Nanobody designs against bacterial ribosomal protein bS18

The target was the bacterial small ribosomal subunit protein bS18: MGRRKSCEFCAKGLDGVDYKDLKTLKKYITDRGKVLPRRITGNCAKHQRDITKAIKRARNMALLPFKID

The starting nanobody, numbered sequentially along its chain, was: QVQLVESGGGLVQAGGSLRLSCGASGTLSDLIDMGWYRQASGKQRELVASIYSFGSTDYADSVKGRFTISRDNAKNTVYLQMNSLKPEDTAVYYCKASIYRDDDAYDYWGQGTQVTVSS

Folding the sequences together gives this model.
């Protein structure tokens, strides 16, 4: 069922991921705050690393929650 | 185990509106997203709209500006407001929920609800 999602950042020609773009980052975490792995997101390896770094930075700036156990 | 039940489909004239509802039961822990897909006769199932756990949304280009997805967090219910309907919107509409469990995504689908738009 369903196809793996493609990398939206490559499709838009974006070089990196803005850690302040919370609307975008929130698509890549669960409701419990877990960061989704590349296998699930379908993003390319580069942008997946960028997304992960951006989420961690946003957490440190109290813009996004840490995961809930 | 998540069970999804769709409602709100039916027959409507072109230019009309419908509101689809999808009620979720069971455990929605670690929700990735919920959304609506549609499948017209003889075509592949396609994404219509998704809403992520914190409210971000994505829409298919063909429905932008006409359809709105929303979620009632208190009721675990997702809605698709469909305005300015066209005959090409005719399809079976399916609700989907994806949860993150055991390092994998698990997809749950409703039974589908028929939407028919007459000219």
């Amino acid at each position: 069922m369903g196809r793996r999602k493609s990398c939206e950042f490559c499709a838009k020609g974006l070089d990196g991921v803005d850690y302040k773009d919370l609307k975008t980052l929130k698509k890549y975490i669960t409701d419990r705050g877990k960061v989704l792995p590349r296998r699930i997101t379908g993003n390319c390896a580069k942008h997946q690393r960028d997304i992960t770094k951006a989420i961690k930075r946003a957490r440190n700036m109290a813009l996004l929650p840490f995961k809930i156990d | 185990q998540v069970q999804l039940v769709e409602s709100g489909g039916g027959l409507v004239q072109a230019g009309g509106s419908l509101r689809l509802s999808c009620g979720a039961s069971g455990t929605l822990s670690d929700l990735i997203d919920m959304g609506w897909y549609r499948q017209a006769s003889g075509k592949q199932r396609e994404l219509v709209a998704s809403i992520y756990s914190f409210g971000s949304t994505d829409y298919a280009d063909s429905v932008k500006g006409r359809f709105t997805i929303s979620r009632d967090n208190a009721k675990n219910t997702v809605y698709l407001q469909m305005n300015s309907l066209k005959p090409e919107d005719t399809a079976v509409y399916y609700c989907k929920a994806s949860i993150y469990r055991d390092d994998d995504a698990y997809d749950y689908w409703g039974q589908g609800t028929q939407v028919t738009v007459s000219s």

All structures and effects on binding were computed, not measured, and reflect how a prediction model judged each interface.

The first design made the replacements D30G+A105E in the nanobody. In CDR1, D30 had hydrogen-bonded to target T30, rested against R32 and formed a salt bridge with K34, while lying near the target's negatively charged D31. In CDR3, A105 had touched target I40. Predicted affinity rose, and this became the current lead. G30 kept only a backbone hydrogen bond to target D31, while E105 stayed against I40 and added salt bridges to R3 and K5. Relief of charge repulsion and the new ion pairs could each have helped.

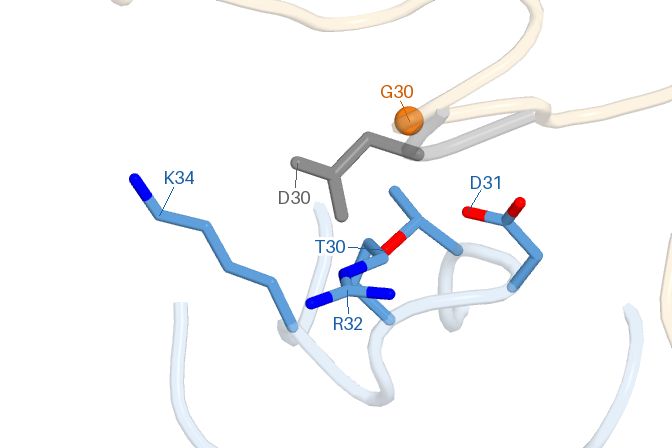
D30G is shown with target T30, D31, R32 and K34, the old side chain in gray, the new one in orange and the target's residues in blue. The close-ups each come from a single predicted structure, whose polar contacts are dashed; the text follows the consensus of the predictions, so the two can differ.

Next came S29M+G30D. S29 had only grazed target D31 and R32, and G30 had bonded to D31 through its backbone. This design was expected to be a weaker binder and was set aside. M29 found no steady partner. D30 recovered its salt bridge with target K34 but again sat near D31, and E105 lost its link to K5. The bridge may not have repaid the cost of bringing like charges together.

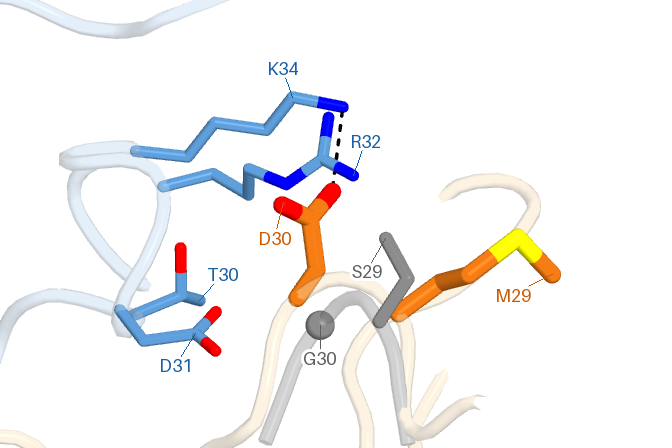
G30D and S29M are shown with target T30, D31, R32 and K34.

S29R+F54L+S56V changed the same lightly engaged serine and two CDR2 residues. F54 had lain against target K26, I29, D31 and P65, while S56 had touched K23 and K27 and hydrogen-bonded to the K23 backbone. Predicted affinity rose, making this the current lead. R29 settled against target R32 despite their shared charge, L54 kept K26 and I29, and V56 contacted K23, K26 and K27. D58 lost its salt bridge to target K27. Lysines have long hydrocarbon stems that can suit aliphatic partners, though no replacement could be credited individually.

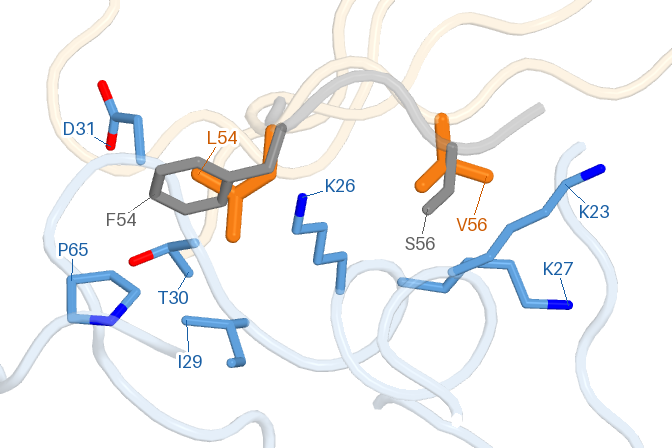
F54L and S56V are shown with target K23, K26, K27, I29, D31 and P65.

In I32K+Y100N, the CDR1 isoleucine had touched target R3 and L36, and the CDR3 tyrosine had spread across T30, K34, L36, P37 and I40. The design was expected to be a much weaker binder. K32 still met target L36, but N100 reached only T30 and L36. A short polar residue probably covered this largely nonpolar patch poorly, and the lysine brought positive charge to an already basic surface.

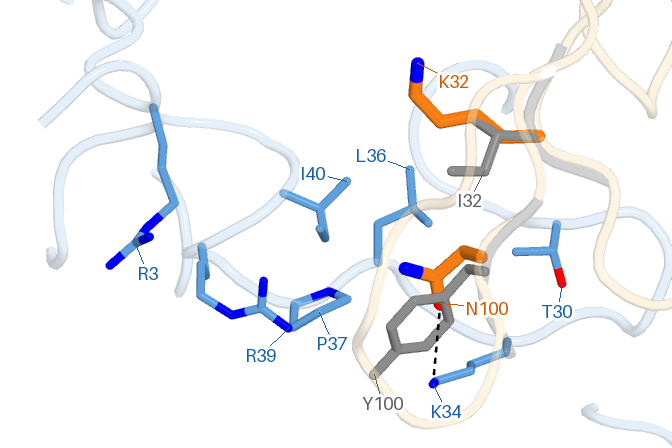
Y100N and I32K are shown with target R3, T30, K34, L36, P37 and I40.

Y100L+D103G replaced that tyrosine again, along with a CDR3 aspartate that had formed a salt bridge with target K34 and a backbone hydrogen bond to R39. Predicted affinity was about unchanged, so the current lead stayed. L100 contacted target T30, K34 and P37, and G103 preserved the backbone bond. Nonpolar bulk at position 100 seemed to matter more than the aromatic ring, and the salt bridge appeared dispensable.

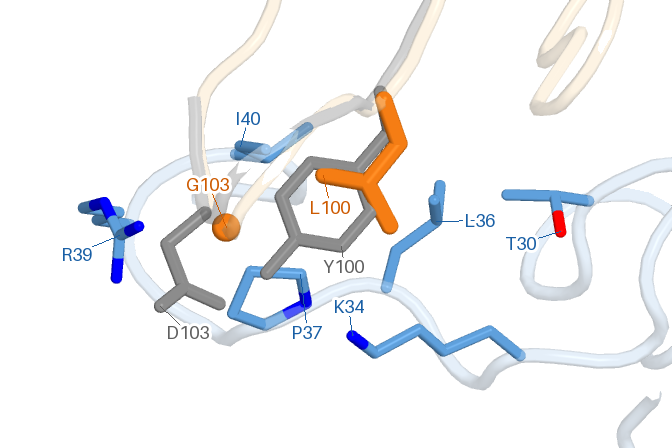
Y100L and D103G are shown with target T30, K34, L36, P37, R39 and I40.

The following design was S53D+D103E. S53, in CDR2, had rested on target D31 and hydrogen-bonded to the backbones of I29 and D31, while D103 had engaged K34 and R39. Predicted affinity fell sharply. The nanobody could not be placed with confidence, so no new contacts could be read. A carboxylate at position 53, beside target D31, was a plausible cause, although the longer E103 could have contributed.

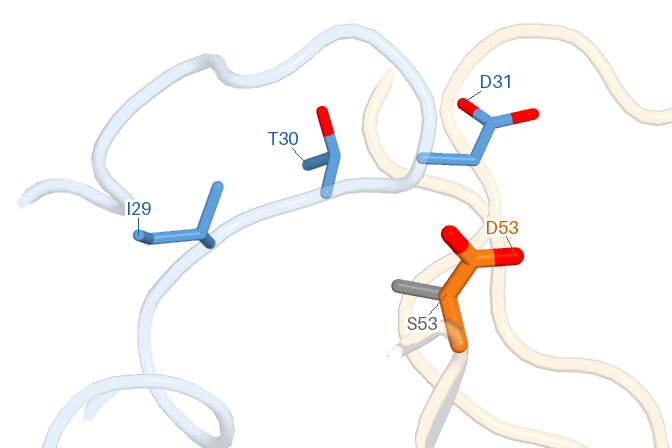
S53D is shown with target I29, T30 and D31.

Y52Q+E105W exchanged a CDR2 tyrosine lying against target K27 and the glutamate that paired with R3 and K5. A much weaker binder was predicted. Q52 shifted to target K26, bonding to its backbone, and W105 touched G2 and I40 with no salt bridges. S53 also lost its bond to target I29. Removing the ring from K27 or crowding position 105 may have disturbed the fit.

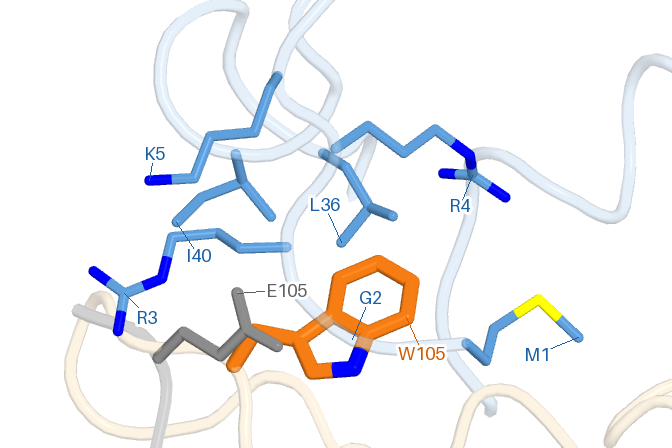
E105W is shown with target M1, G2, R3, K5 and I40.

L28P+S53T+Y100Q involved all three loops. L28 had just brushed target D31, S53 had bonded to the I29 and D31 backbones, and Y100 had covered the patch around P37. Predicted affinity dropped steeply, and no reliable binding arrangement emerged. Proline might have distorted CDR1, branched threonine might have crowded its site, and glutamine, like asparagine earlier, might have been too polar for position 100.

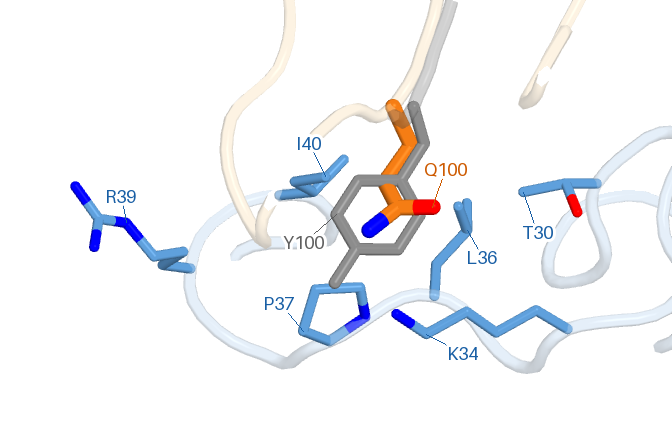
Y100Q is shown with target T30, K34, L36, P37 and I40.

D33G+S53A altered a CDR1 aspartate that had paired with target R3, and the serine bonded to the I29 and D31 backbones. This design was expected to be a stronger binder and became the current lead. G33 made no steady contact, and A53 simply rested on target D31. The contacts did not explain the gain, since polar interactions were only lost. Glycine may have allowed a more comfortable loop shape.

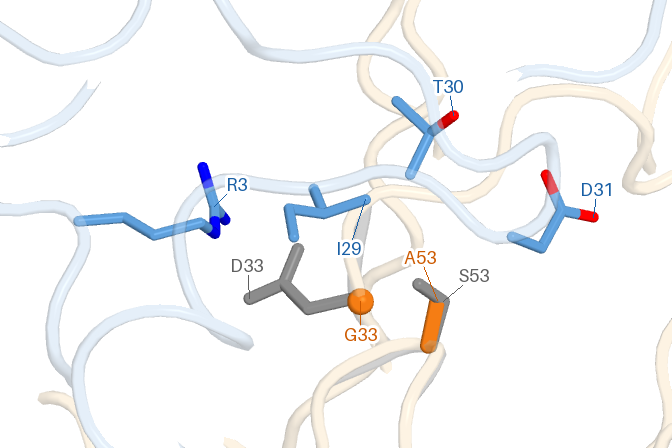
S53A and D33G are shown with target R3, I29, T30 and D31.

Then came L31G+K96G+D103N. L31, in CDR1, had held target D31 through backbone hydrogen bonds and close packing. K96, in CDR3, had no steady partner, and D103 had paired with target K34. Predicted affinity fell. G31 kept the backbone bonds but lost the packing, G96 grazed target M1, and N103 kept only its backbone bond to R39. Leucine may have been steadying CDR1, though losing K96 could also have mattered.

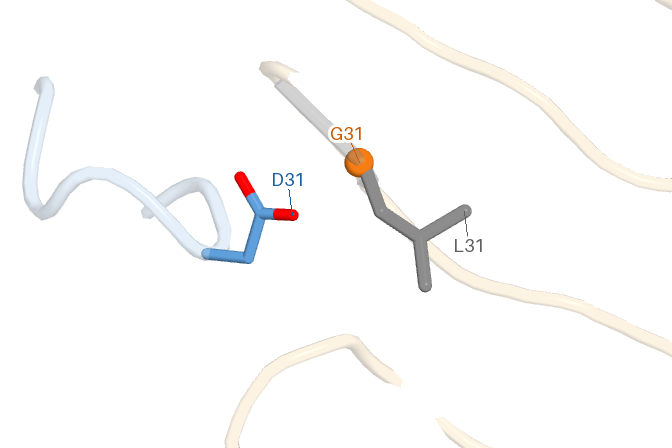
L31G is shown with target D31.

G35V+I99L changed a CDR1 and a CDR3 residue, neither in steady contact with the target. Predicted affinity held about level, and the current lead was kept. V35 and the nearby I32 now touched target M1, while L99 remained unengaged. Chain ends are often mobile, which may be why extra contact there brought little.

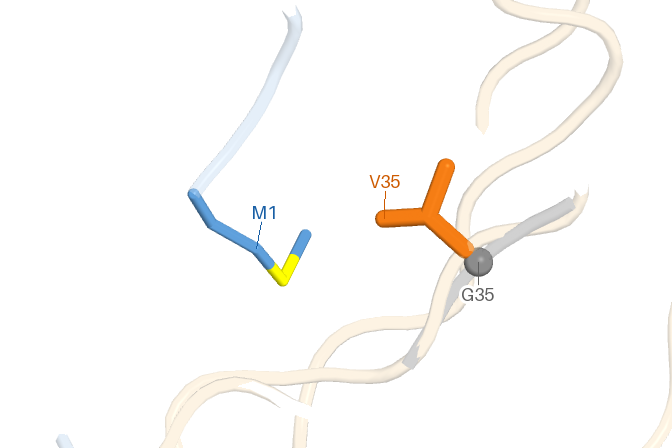
G35V is shown with target M1.

I99L+D103N combined the unengaged isoleucine with the aspartate that met target K34 and R39. The design was expected to bind about as well as the current lead and was not adopted. L99 again had no partner, and N103 kept the backbone bond to target R39 without the salt bridge. This suggested that D103N had contributed little to the decline with L31G+K96G+D103N.

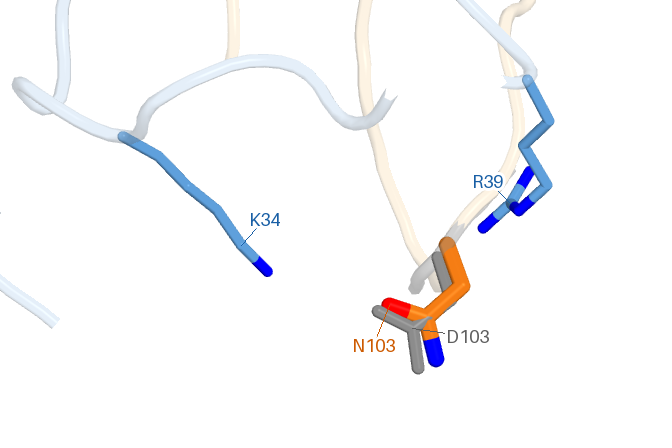
D103N is shown with target K34 and R39.

In G30M+Y59V+S98R, only the glycine had had a steady contact, its backbone bond to target D31. Y59 in CDR2 and S98 in CDR3 had none. Predicted affinity fell a long way. M30 pressed against target R32 and K34, R29 lost its contact with R32, R98 touched M1, and V59 stayed clear. Methionine may have displaced R29, and extra positive charge near the target's basic N-terminus could have added to the cost.

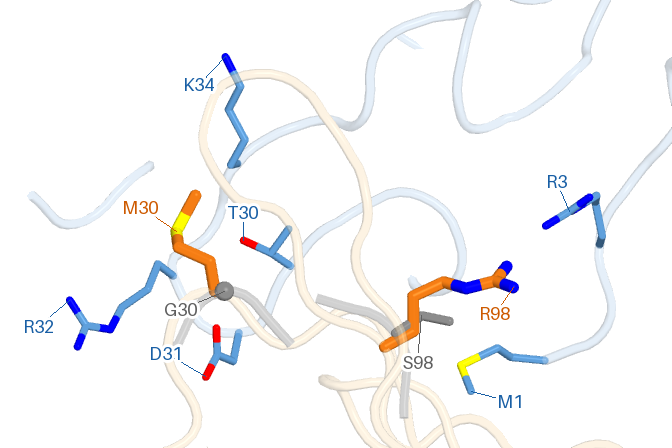
G30M and S98R are shown with target M1, R3, T30, D31, R32 and K34.

A53S+E105A restored two starting residues. A53 had touched target D31, and E105 had touched I40 and paired with K5. Predicted affinity hardly moved, leaving the current lead in place. S53 regained its bonds to the target backbone and A105 kept I40, while binder D58 and D104 formed salt bridges with target K27 and R3, respectively. These may have compensated for the glutamate. The result also hinted that the glycines at 30 and 33 had driven the gains first seen alongside E105 and A53.

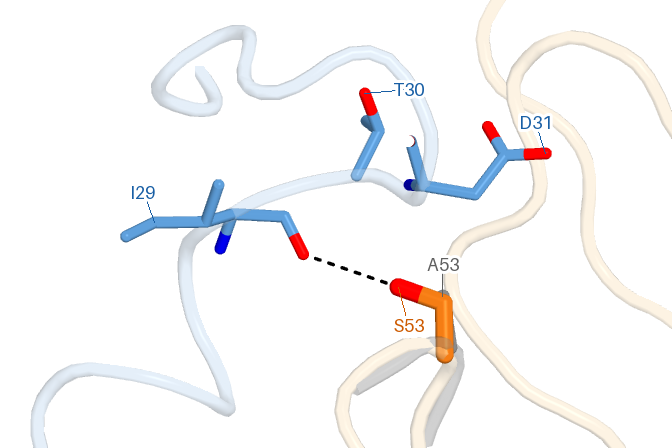
A53S is shown with target I29, T30 and D31.

Y52F+Y59A replaced the tyrosine against target K27 and another that had no steady contact. Predicted affinity stayed much the same, and neither replacement was carried forward. F52 kept target K27 and also reached M1 and R3, while A59 remained unengaged. Given the earlier result with glutamine, the ring at position 52 seemed more useful than its hydroxyl.

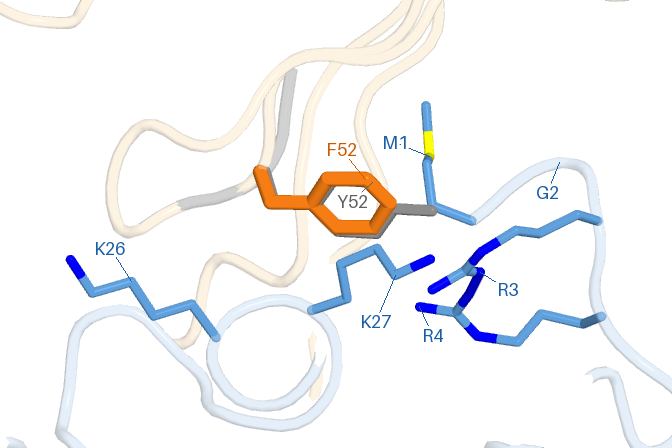
Y52F is shown with target M1, R3, K26 and K27.

R29S+G30N returned to CDR1, where R29 had lain against target R32 and hydrogen-bonded to the D69 backbone, and G30 had bonded to D31. The design was expected to be a weaker binder. S29 only skimmed target R32, while N30 touched it and hydrogen-bonded to T30. Arginine's reach may have been missed. Asparagine is also uncharged, so any penalty for a side chain at position 30 probably went beyond charge repulsion.

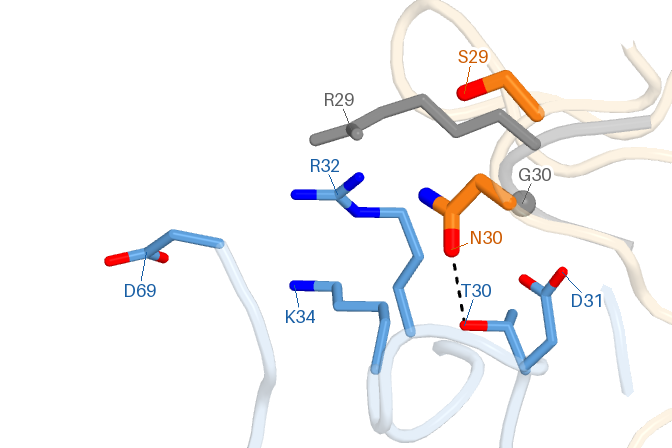
G30N and R29S are shown with target T30, D31, R32, K34 and D69.

Another design carried L31F+D58L+D103G. L31 had held target D31, D58 in CDR2 had grazed K27, and D103 had engaged K34 and R39. Predicted affinity declined. F31 kept leucine's contacts, L58 brushed target K23 and K27, G103 lost the salt bridge, and V56 slipped off K27. Since D103G had been tolerated before, the bulkier F31 or the loss of negative charge near the target's lysines seemed likelier causes.

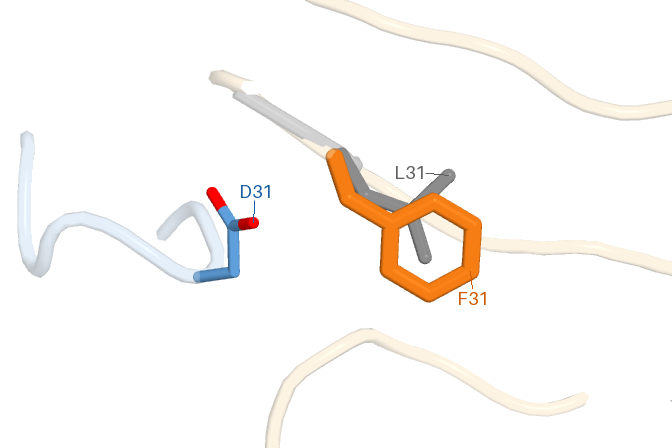
L31F is shown with target D31.

G30Y+S50L changed the glycine bonded to target D31 and a CDR2 serine that had lightly touched M1. A weaker binder was predicted. Y30 lay against target R32 and L50 against M1, but R29 lost R32 and Y100 lost T30. As with methionine, a large residue at position 30 appeared to displace existing contacts.

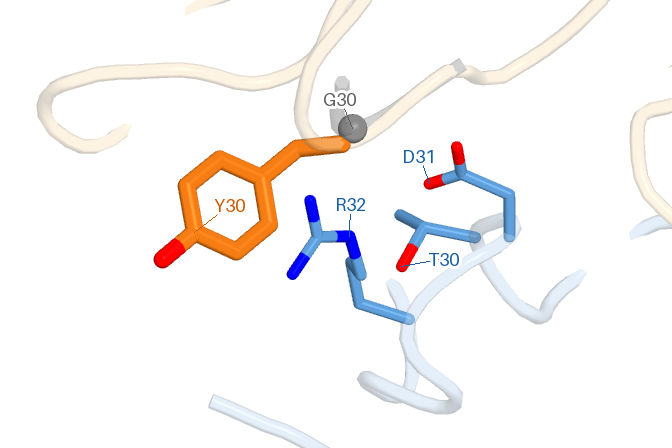
G30Y is shown with target T30, D31 and R32.

L31R+D58Y replaced the leucine against target D31 and the aspartate near K27. Predicted affinity fell, and the current lead stood. R31 kept the backbone bonds and added a salt bridge to target D31, but Y58 had no steady contact and V56 again lost K27. Both designs that replaced D58 loosened that contact, although both also replaced L31, so the causes could not be separated.

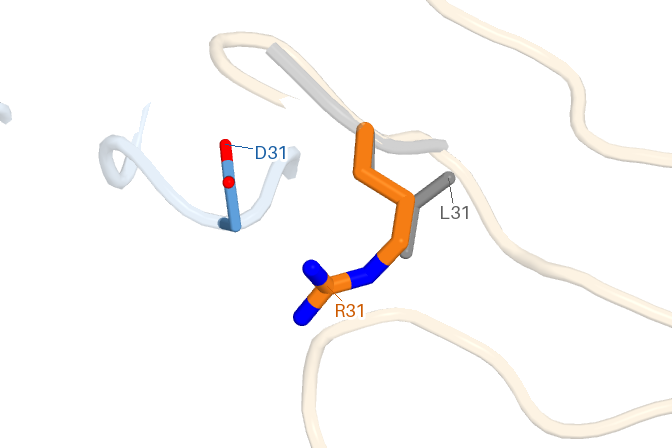
L31R is shown with target D31.

The best design overall carried S29R+D30G+D33G+S53A+F54L+S56V+A105E. It was expected to be a much stronger binder than the starting nanobody, with moderate confidence in the modelled interface. Its sequence was: QVQLVESGGGLVQAGGSLRLSCGASGTLRGLIGMGWYRQASGKQRELVASIYALGVTDYADSVKGRFTISRDNAKNTVYLQMNSLKPEDTAVYYCKASIYRDDDEYDYWGQGTQVTVSS

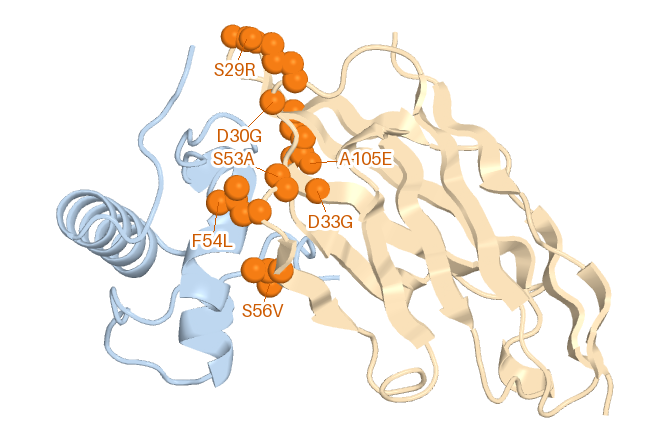
The whole final complex is shown with the target in pale blue, the binder in pale orange and the side chains that differ from the start as orange spheres.

The predictions favored a close fit around target D31, with backbone hydrogen bonds from binder G30 and L31 and a small alanine or serine at position 53. They favored glycine at binder positions 30 and 33, and arginine at 29, reaching target R32 and D69. Target K23, K26, K27 and I29 were best met by an aromatic residue at binder position 52 and aliphatic ones at 54 and 56, while the patch around target P37 suited tyrosine or leucine at 100. Binder D103 and E105 complemented the basic target, but their salt bridges appeared replaceable.

The predictions argued against any of the side chains tried at binder position 30, aspartate or threonine at 53, polar amides at 52 or 100, tryptophan at 105, and replacing L31 or D58, although all of these were tested alongside other replacements. Extra contact with target M1 brought no predicted gain.